# Editing a minibinder against a Micromonosporaceae VWFA domain-containing protein

The target is a VWFA domain-containing protein from Micromonosporaceae.

Target sequence: MYVLADASGSTVRDGFHEGVHLALPHLVHLADERDARFCLAAYGDDAGLRVALIGAGDLTVIPRIPAGGLSSLAAGLRVVAAAIEHDTSQLRSDGMEPGPPATLVLAHGLGTDRDEAVLEARRPLAGRLHVSAPGEDRLAFTGLGATVHPMRLGDAGTVAASVVTAARQAWPASGSTQ

Starting binder sequence: MEEENFGFRRLNIGGLEVFLLFAKNPDDSIASLVFFDGDFDYFAWKKFPADADEEEVEAEMLKLFEKLYREIFLR

In silico complex, binder last:
């Protein structure tokens, strides 16, 4: 399970930033229930990993994501694509065959990149792509070959519920072939 | 993914804000707690039966919070 969270300056409003942090325990729990590892990345001032891929049952503390700066989705997607390649190679060298990866982007707005830069960053991203975004922004993500989920803004609880709902659809219960 | 399947509680315990999020599924219920020290999110979760009473769930999560708080901040 790869989660890429918008951490730009705009995320400190409408409950987005706090709501993402409230949702993280449920995402870690969901990863554990799906027998999946958990990875957290952010894109704001910088794009980078906050939690490298780890067993979800081992995770009880997460560093807070500092909010600030620009929102480069392309930089975030590149970080996750590189992490997936690294993690896949590492797991295979340990004698495992990882299942197909999936990435959930938590987006607040469209970001600052050109569309072509985002498409270029999307191409090397292995596996399924999901995006949770506010209603007014959802159409901008359909061109990325992403499944787009609604996000309701307003307060942290509403944002957290939207995020958990999107994650459950992205990682459905046993018997799923998606 | 109906928001009606989610419950949210903001608690104040000895001046500390503690947040509970309840999520109901057809086959179980999940509750999580989280609190912040400014730099880190500290959290735990517990699974409950799908028909679990919310007041009993809250009571169990408060016990879990007390245990977690002692392990992190009290020696």
């Amino acid at each position: 399970m790869y989660v890429l969270a918008d951490a730009s300056g705009s995320t400190v409003r409408d409950g987005f930033h706090e709501g993402v942090h409230l949702a993280l325990p449920h995402l870690v729990h969901l990863a554990d229930e799906r027998d999946a590892r958990f990875c957290l990345a952010a894109y704001g001032d910088d794009a980078g990993l906050r939690v490298a891929l780890i067993g979800a049952g081992d995770l009880t503390v997460i560093p807070r994501i500092p909010a600030g700066g620009l929102s480069s989705l392309a930089a975030g997607l590149r970080v996750v694509a590189a992490a997936i390649e690294h993690d896949t190679s590492q797991l295979r060298s340990d004698g495992m065959e990882p299942g197909p990866p999936a990435t959930l982007v938590l987006a607040h707005g469209l970001g600052t990149d050109r569309d072509e830069a985002v498409l270029e960053a999307r191409r090397p991203l292995a596996g399924r792509l999901h995006v949770s975004a506010p209603g007014e922004d959802r159409l901008a993500f359909t061109g990325l070959g992403a499944t787009v989920h609604p996000m309701r803004l307003g307060d942290a609880g509403t944002v957290a519920a939207s995020v958990v709902t999107a994650a459950r659809q992205a990682w459905p219960a046993s018997g799923s072939t998606q | 993914m109906e928001e009606e399947n989610f419950g949210f509680r903001r608690l104040n315990i000895g001046g500390l804000e503690v947040f509970l999020l309840f999520a109901k599924n057809p086959d179980d219920s999940i509750a999580s707690l989280v609190f912040f020290d400014g730099d880190f999110d500290y959290f735990a979760w517990k699974k409950f039966p799908a028909d679990a009473d919310e007041e009993e769930v809250e009571a169990e999560m408060l016990k879990l919070f007390e245990k977690l708080y002692r392990e992190i901040f009290l020696r």

All structures and binding effects described here are computed, not measured.

## Trial 1: F19D/I30L

F19D/I30L is predicted to stabilize the complex relative to the starting design. On the binder's second strand, F19 rests against target L22, which the shorter aspartate only grazes. On the third strand, leucine takes over isoleucine's contacts with target H26 and H29, and nearby binder V34 gains contact with target P25. Leucine's different branching may suit the histidines, but neither edit is tested alone. This variant becomes the baseline.

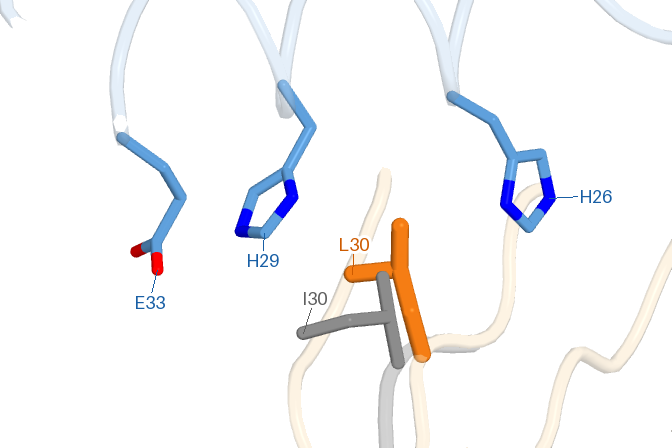
I30L beside target H26, H29 and E33, with the old side chain gray, the new one orange and target residues blue. In every panel, a dashed line is a polar contact in that particular model; the text follows the consensus of the predictions, so the two can differ.

## Trial 2: L21H/N25M/L30A

A large destabilization is predicted for L21H/N25M/L30A. In the baseline, binder L21 and L30 lie against the target helix carrying L22, H26 and H29, while binder N25 hydrogen-bonds to target R168 from a loop. The variant cannot be placed reliably, so its contacts are unknown. Making one leucine polar and shortening the other plausibly strips nonpolar cover from that helix.

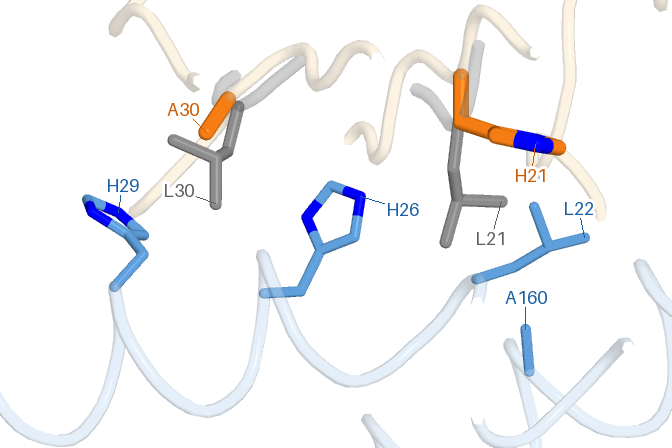
L21H and L30A with target L22, H26, H29 and A160.

## Trial 3: D41Y/W45Q

D41Y/W45Q, both on the fourth strand, is predicted to destabilize the complex. Binder D41 hydrogen-bonds to target H21 and forms a salt bridge with target R64, while binder W45 covers target P25 and H29. Tyrosine cannot keep the salt bridge, and glutamine offers less surface than tryptophan. Either could matter, but the modelled arrangement is too uncertain to tell.

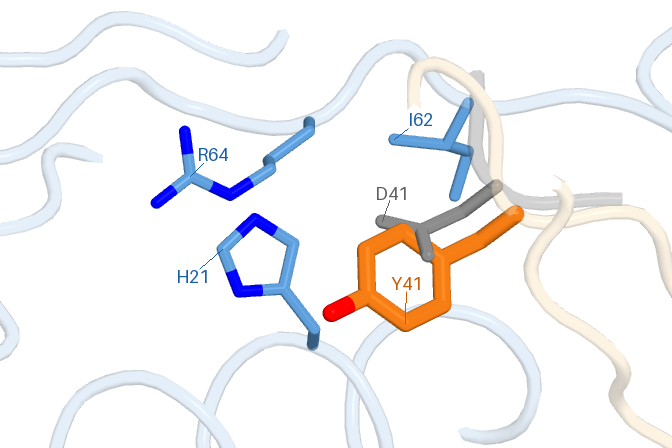
D41Y with target H21, I62 and R64.

## Trial 4: L21W/S32N/D41Y/K47M

The prediction for L21W/S32N/D41Y/K47M is a strongly destabilized complex, with no dependable binding geometry. Binder L21 and S32 both meet target H26, where larger side chains may not fit. Removing the charges of binder D41 and K47 also rules out their salt bridges to target R64 and E33. The blame cannot be divided among these edits.

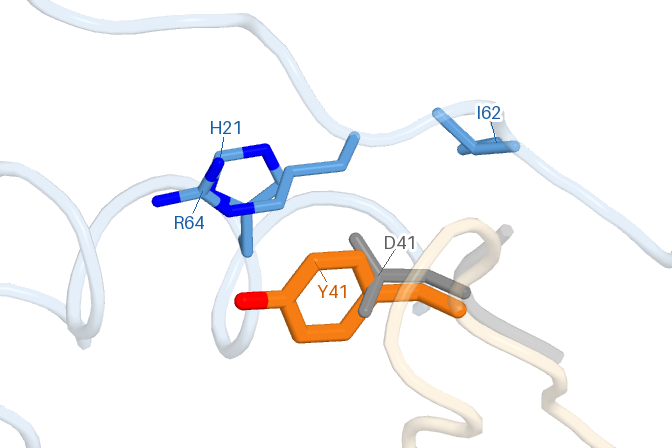
D41Y near target H21, I62 and R64.

## Trial 5: S32N/K47R

S32N/K47R is predicted to destabilize the complex. Binder S32 sits against target P25 and H26, hydrogen-bonding to the latter, and binder K47 pairs with target E33. Arginine keeps the positive charge, so crowding by asparagine is a tempting explanation. Without a trustworthy model of the variant, however, that remains an inference.

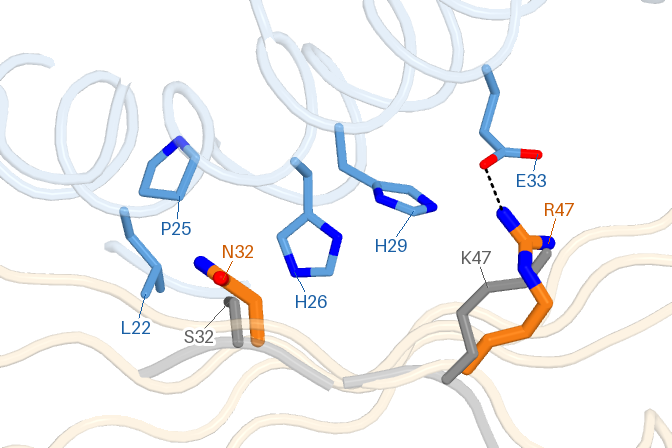
S32N and K47R with target L22, P25, H26, H29 and E33.

## Trial 6: L21F/L33R

With L21F/L33R, the complex is predicted to be greatly destabilized, and the binder's position is unresolved. Phenylalanine adds bulk where binder L21 meets target L22 and H26. Binder L33 only brushes target P25, so arginine there may instead disturb the binder's own core. Histidine, tryptophan and phenylalanine at binder position 21 have all fared badly, though always alongside other edits.

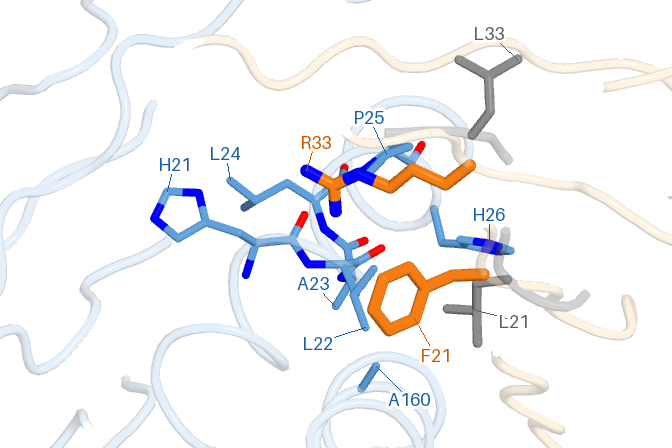
L33R and L21F, laid onto the earlier design's pose, near target H21, L22, P25 and H26.

## Trial 7: N25D/D41Y/W45Q

N25D/D41Y/W45Q is predicted to stabilize the complex. Binder D25 lies against target R168, replacing asparagine's hydrogen bond. Binder Y41 gives up aspartate's side-chain bonds but rests on target H21 and R64, keeping the backbone hydrogen bond to target I62. Binder Q45 hydrogen-bonds to the backbone of target P25, and binder D28 gains a hydrogen bond to target H29.

The only difference from trial 3 is N25D, so that edit turns the outcome around in this background. A negative charge near the arginine may help, although no salt bridge is modelled. All three edits enter the baseline.

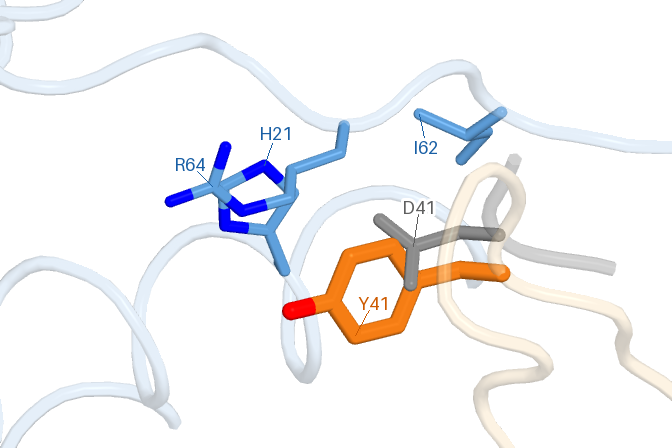
D41Y alongside target H21, I62 and R64.

## Trial 8: K24D/Y41L

K24D/Y41L is predicted to destabilize the complex severely. Binder K24 makes a backbone hydrogen bond with target R168, whereas aspartate scarcely reaches that residue, despite its complementary charge. Binder L41 keeps the backbone bond to target I62 and touches H21, P25 and I62, but loses tyrosine's contact with R64. Weaker engagement of either target arginine could account for the result.

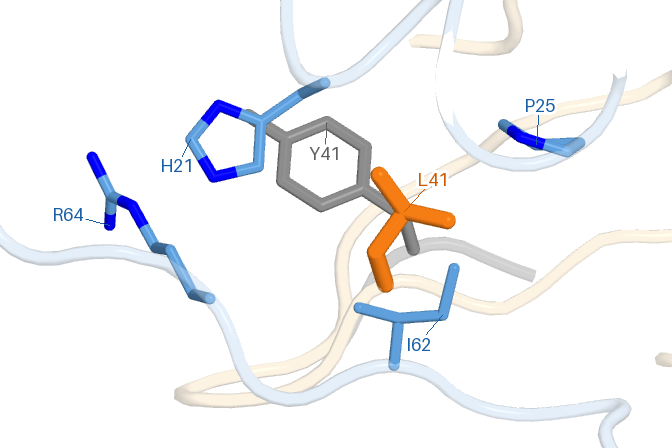
Y41L with target H21, P25, I62 and R64.

## Trial 9: E3K/R10E/E58I

E3K/R10E/E58I is predicted to leave the stability of the complex essentially unchanged. Binder E3 only skims target R152 and A161, and lysine makes no persistent contact. Binder position 58, on a helix, has none before or after. R10E turns a salt bridge with target E18 into a like-charge pairing, so that bridge may contribute little, unless the other edits compensate. The baseline stays.

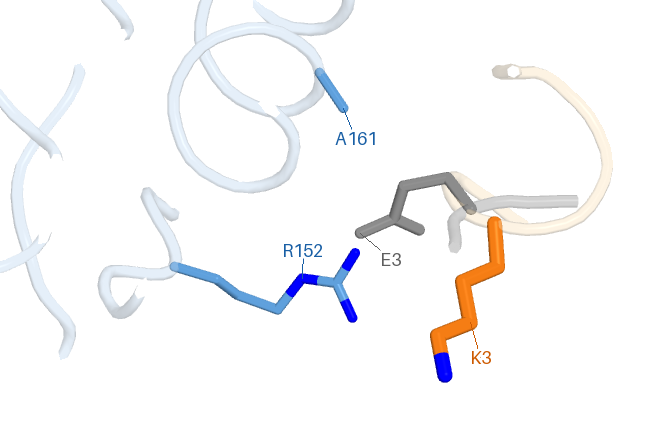
E3K near target R152 and A161.

## Trial 10: A23D/D28Y/S32T/K47D

A23D/D28Y/S32T/K47D is predicted to destabilize the complex heavily, leaving no reliable pose. Binder A23 and S32 lightly touch target H26, and both become larger. Binder D28, which hydrogen-bonds to target H29, gives way to a bulky ring. The clearest chemical liability is K47D, which would replace the salt bridge to target E33 with repulsion, though it is not isolated here.

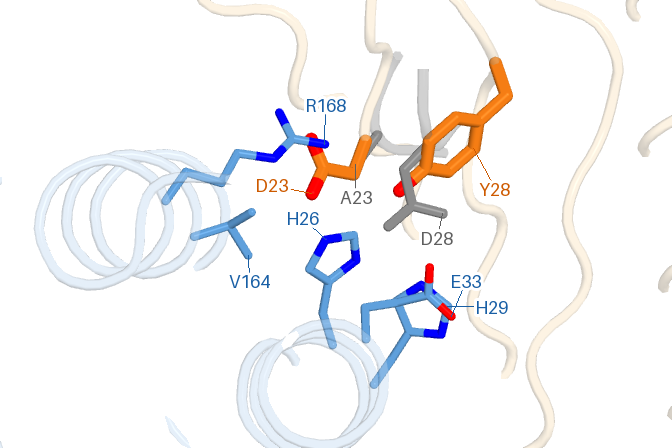
D28Y and A23D, laid onto the earlier design's pose, with target H26, H29, E33, V164 and R168.

## Trial 11: F6G/F8M/E17N

For F6G/F8M/E17N, the calculations predict a sharply destabilized complex with no settled geometry. On the binder's first strand, F6 covers target A161 and V164, while F8 spans target L22 and G157. Small residues such as alanine and glycine leave room for a ring to lie close to a helix. Losing both rings probably outweighs any relief from removing binder E17's charge near target E18.

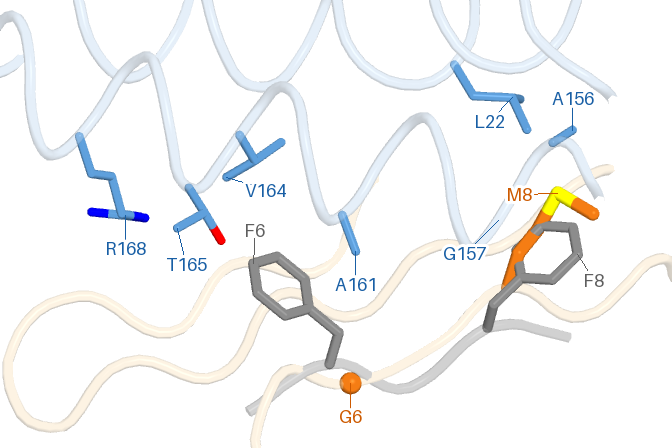
F8M and F6G with target L22, G157, A161 and V164.

## Trial 12: D28L/L30I/Q45N

D28L/L30I/Q45N is predicted to destabilize the complex. Binder L28 gains a backbone hydrogen bond to target R168 and rests against target E33, removing a like-charge pairing but losing the hydrogen bond to target H29. Binder I30 still meets target H26 and H29. Binder N45 keeps the bond to target P25's backbone while shifting its side-chain contact to H29. The lost hydrogen bond may matter, but these mixed changes give no clear explanation.

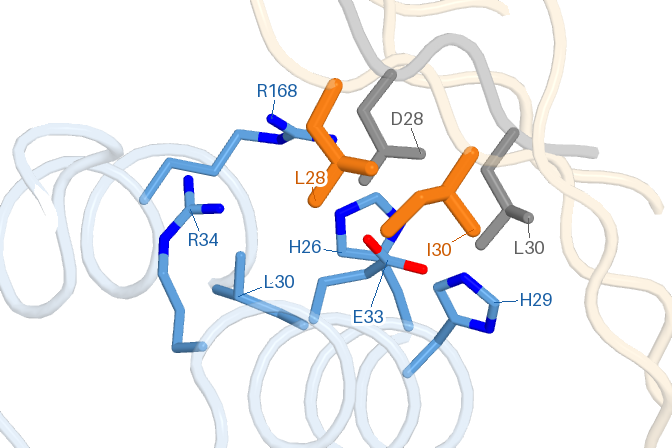
D28L and L30I with target H26, H29, E33 and R168.

## Trial 13: F8L/F43L

F8L/F43L is predicted to bring a major destabilization. Binder F8 contacts target L22 and G157, and binder F43 sits between target P25 and the loop residues T60, V61 and I62. The variant has no credible placement. Since leucine is also hydrophobic, the size and flat shape of at least one ring probably matter.

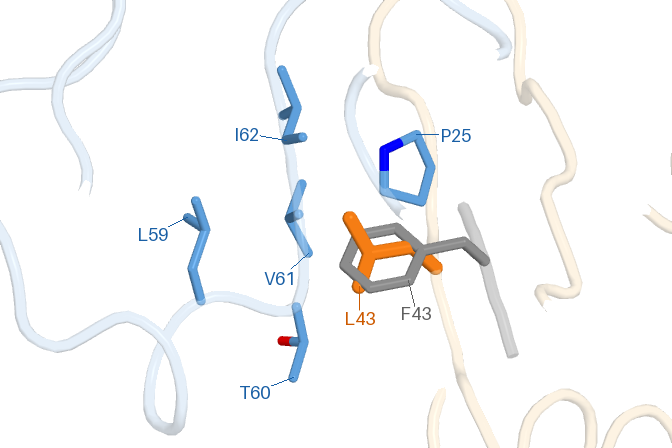
F43L with target P25, L59, T60, V61 and I62.

## Trial 14: F6Y/D25E/F36V

F6Y/D25E/F36V is predicted to destabilize the complex. Binder Y6 keeps its contacts with target A161 and V164 and adds hydrogen bonds to T165 and R168. Binder E25 forms a salt bridge with target R168 but also approaches the like-charged target E33. Meanwhile, binder V36 hardly reaches target R64, which phenylalanine covers, and binder D28 loses its hold on target H29. The new polar bonds apparently fail to repay these costs.

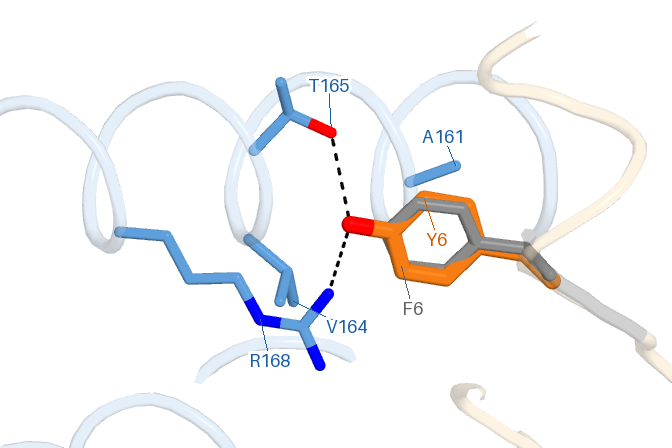
F6Y with target A161, V164, T165 and R168.

## Trial 15: M1H/D28Y

A steep destabilization of the complex is predicted for M1H/D28Y. Binder M1 touches target T158 and makes a backbone hydrogen bond with target D155, whereas histidine holds no lasting contact. Binder Y28 hydrogen-bonds to target H29 and E33, which looks favorable, though it loses aspartate's close packing against H29. The terminal contacts may matter, but the contact changes do not readily explain so large an effect.

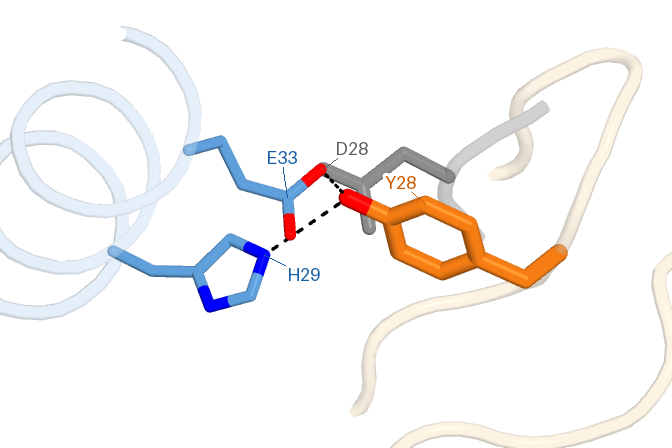
D28Y with target H29 and E33.

## Trial 16: F6R/F8Y/L21A/K47Y

F6R/F8Y/L21A/K47Y is predicted to destabilize the complex markedly, and its arrangement is uncertain. Binder R6 would bring a charge to nonpolar target A161 and V164, near the positive R168. Binder Y8 adds a hydroxyl by target L22 and G157, L21A trims a light contact with target L22 and A160, and K47Y forfeits the salt bridge to target E33. Any of these could contribute.

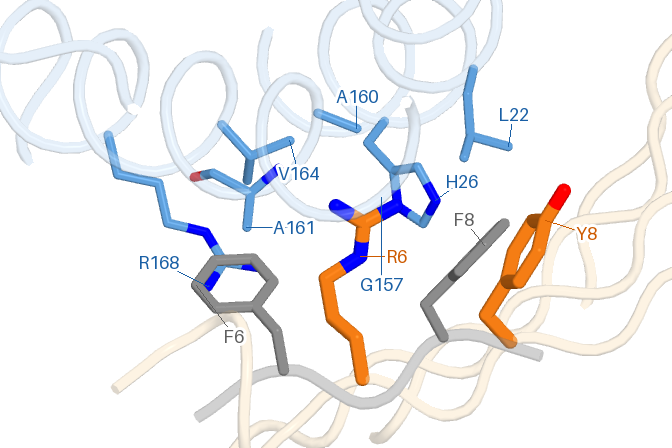
F6R and F8Y with target L22, G157, A161, V164 and R168.

## Trial 17: D19Q/V34I/F40Y/Y42H

D19Q/V34I/F40Y/Y42H is predicted to stabilize the complex. Binder D19 sits near the like-charged target E18, and neutral glutamine hydrogen-bonds to it instead. Binder I34 extends valine's contact with target L22 to P25. Binder Y40 still covers target V61 and P63, and binder H42 still touches V61. Elsewhere, binder L21 regains a backbone hydrogen bond with target H26, while binder D39 loses one with target R64. Relieved repulsion and fuller packing are plausible causes, though no edit is isolated. All four are carried forward.

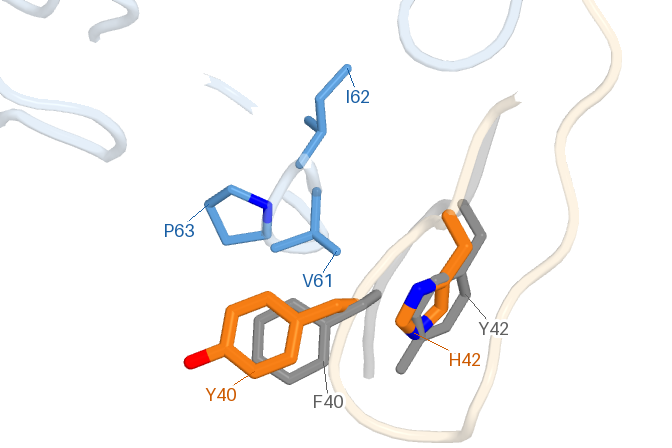
F40Y and Y42H with target V61, I62 and P63.

## The resulting design

The best design comes from trial 17 and differs from the start by F19Q/N25D/I30L/V34I/F40Y/D41Y/Y42H/W45Q. Its complex is predicted to be far more stable, and its interface is modelled with confidence.

Final binder sequence: MEEENFGFRRLNIGGLEVQLLFAKDPDDSLASLIFFDGDYYHFAQKKFPADADEEEVEAEMLKLFEKLYREIFLR

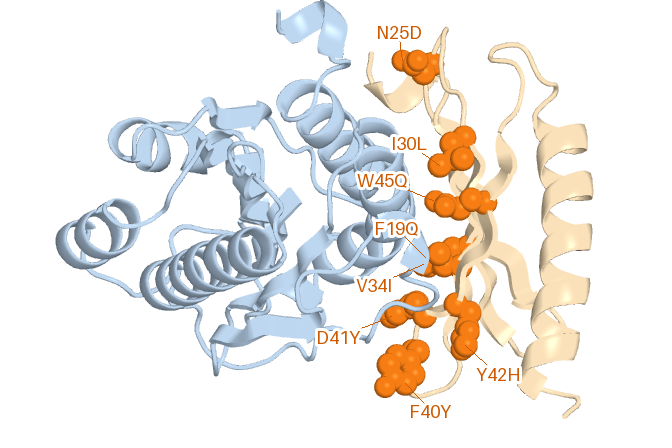
The whole final complex, with the target pale blue, the binder pale orange and side chains that differ from the start as orange spheres.

## What this target wants from a binder

The predictions favor a sheet that covers the target's helices with well-fitted nonpolar side chains. Binder F6 and F8 supply rings for target A161, V164, G157 and L22, while binder L21, L30 and I34, with the small S32, cover the target helix from L22 to H29. Along the target's T60 to R64 loop, they favor aromatic residues at binder positions 36, 40, 41 and 43, with backbone hydrogen bonds pairing the fourth strand to the loop.

Around this core, the favored polar residues are binder D25 by target R168, D28 by H29, K47 by E33, Q19 by E18 and Q45 by the backbone of P25. Only N25D is isolated, and only in one background, so the other preferences rest on combined edits.

The predictions argue against removing the rings at binder positions 6, 8 and 43, enlarging positions 21 and 32, or giving up the positive charge at 47. They also caution against judging an edit by its new bonds alone, since variants that add hydrogen bonds or a salt bridge can still be predicted to destabilize the complex.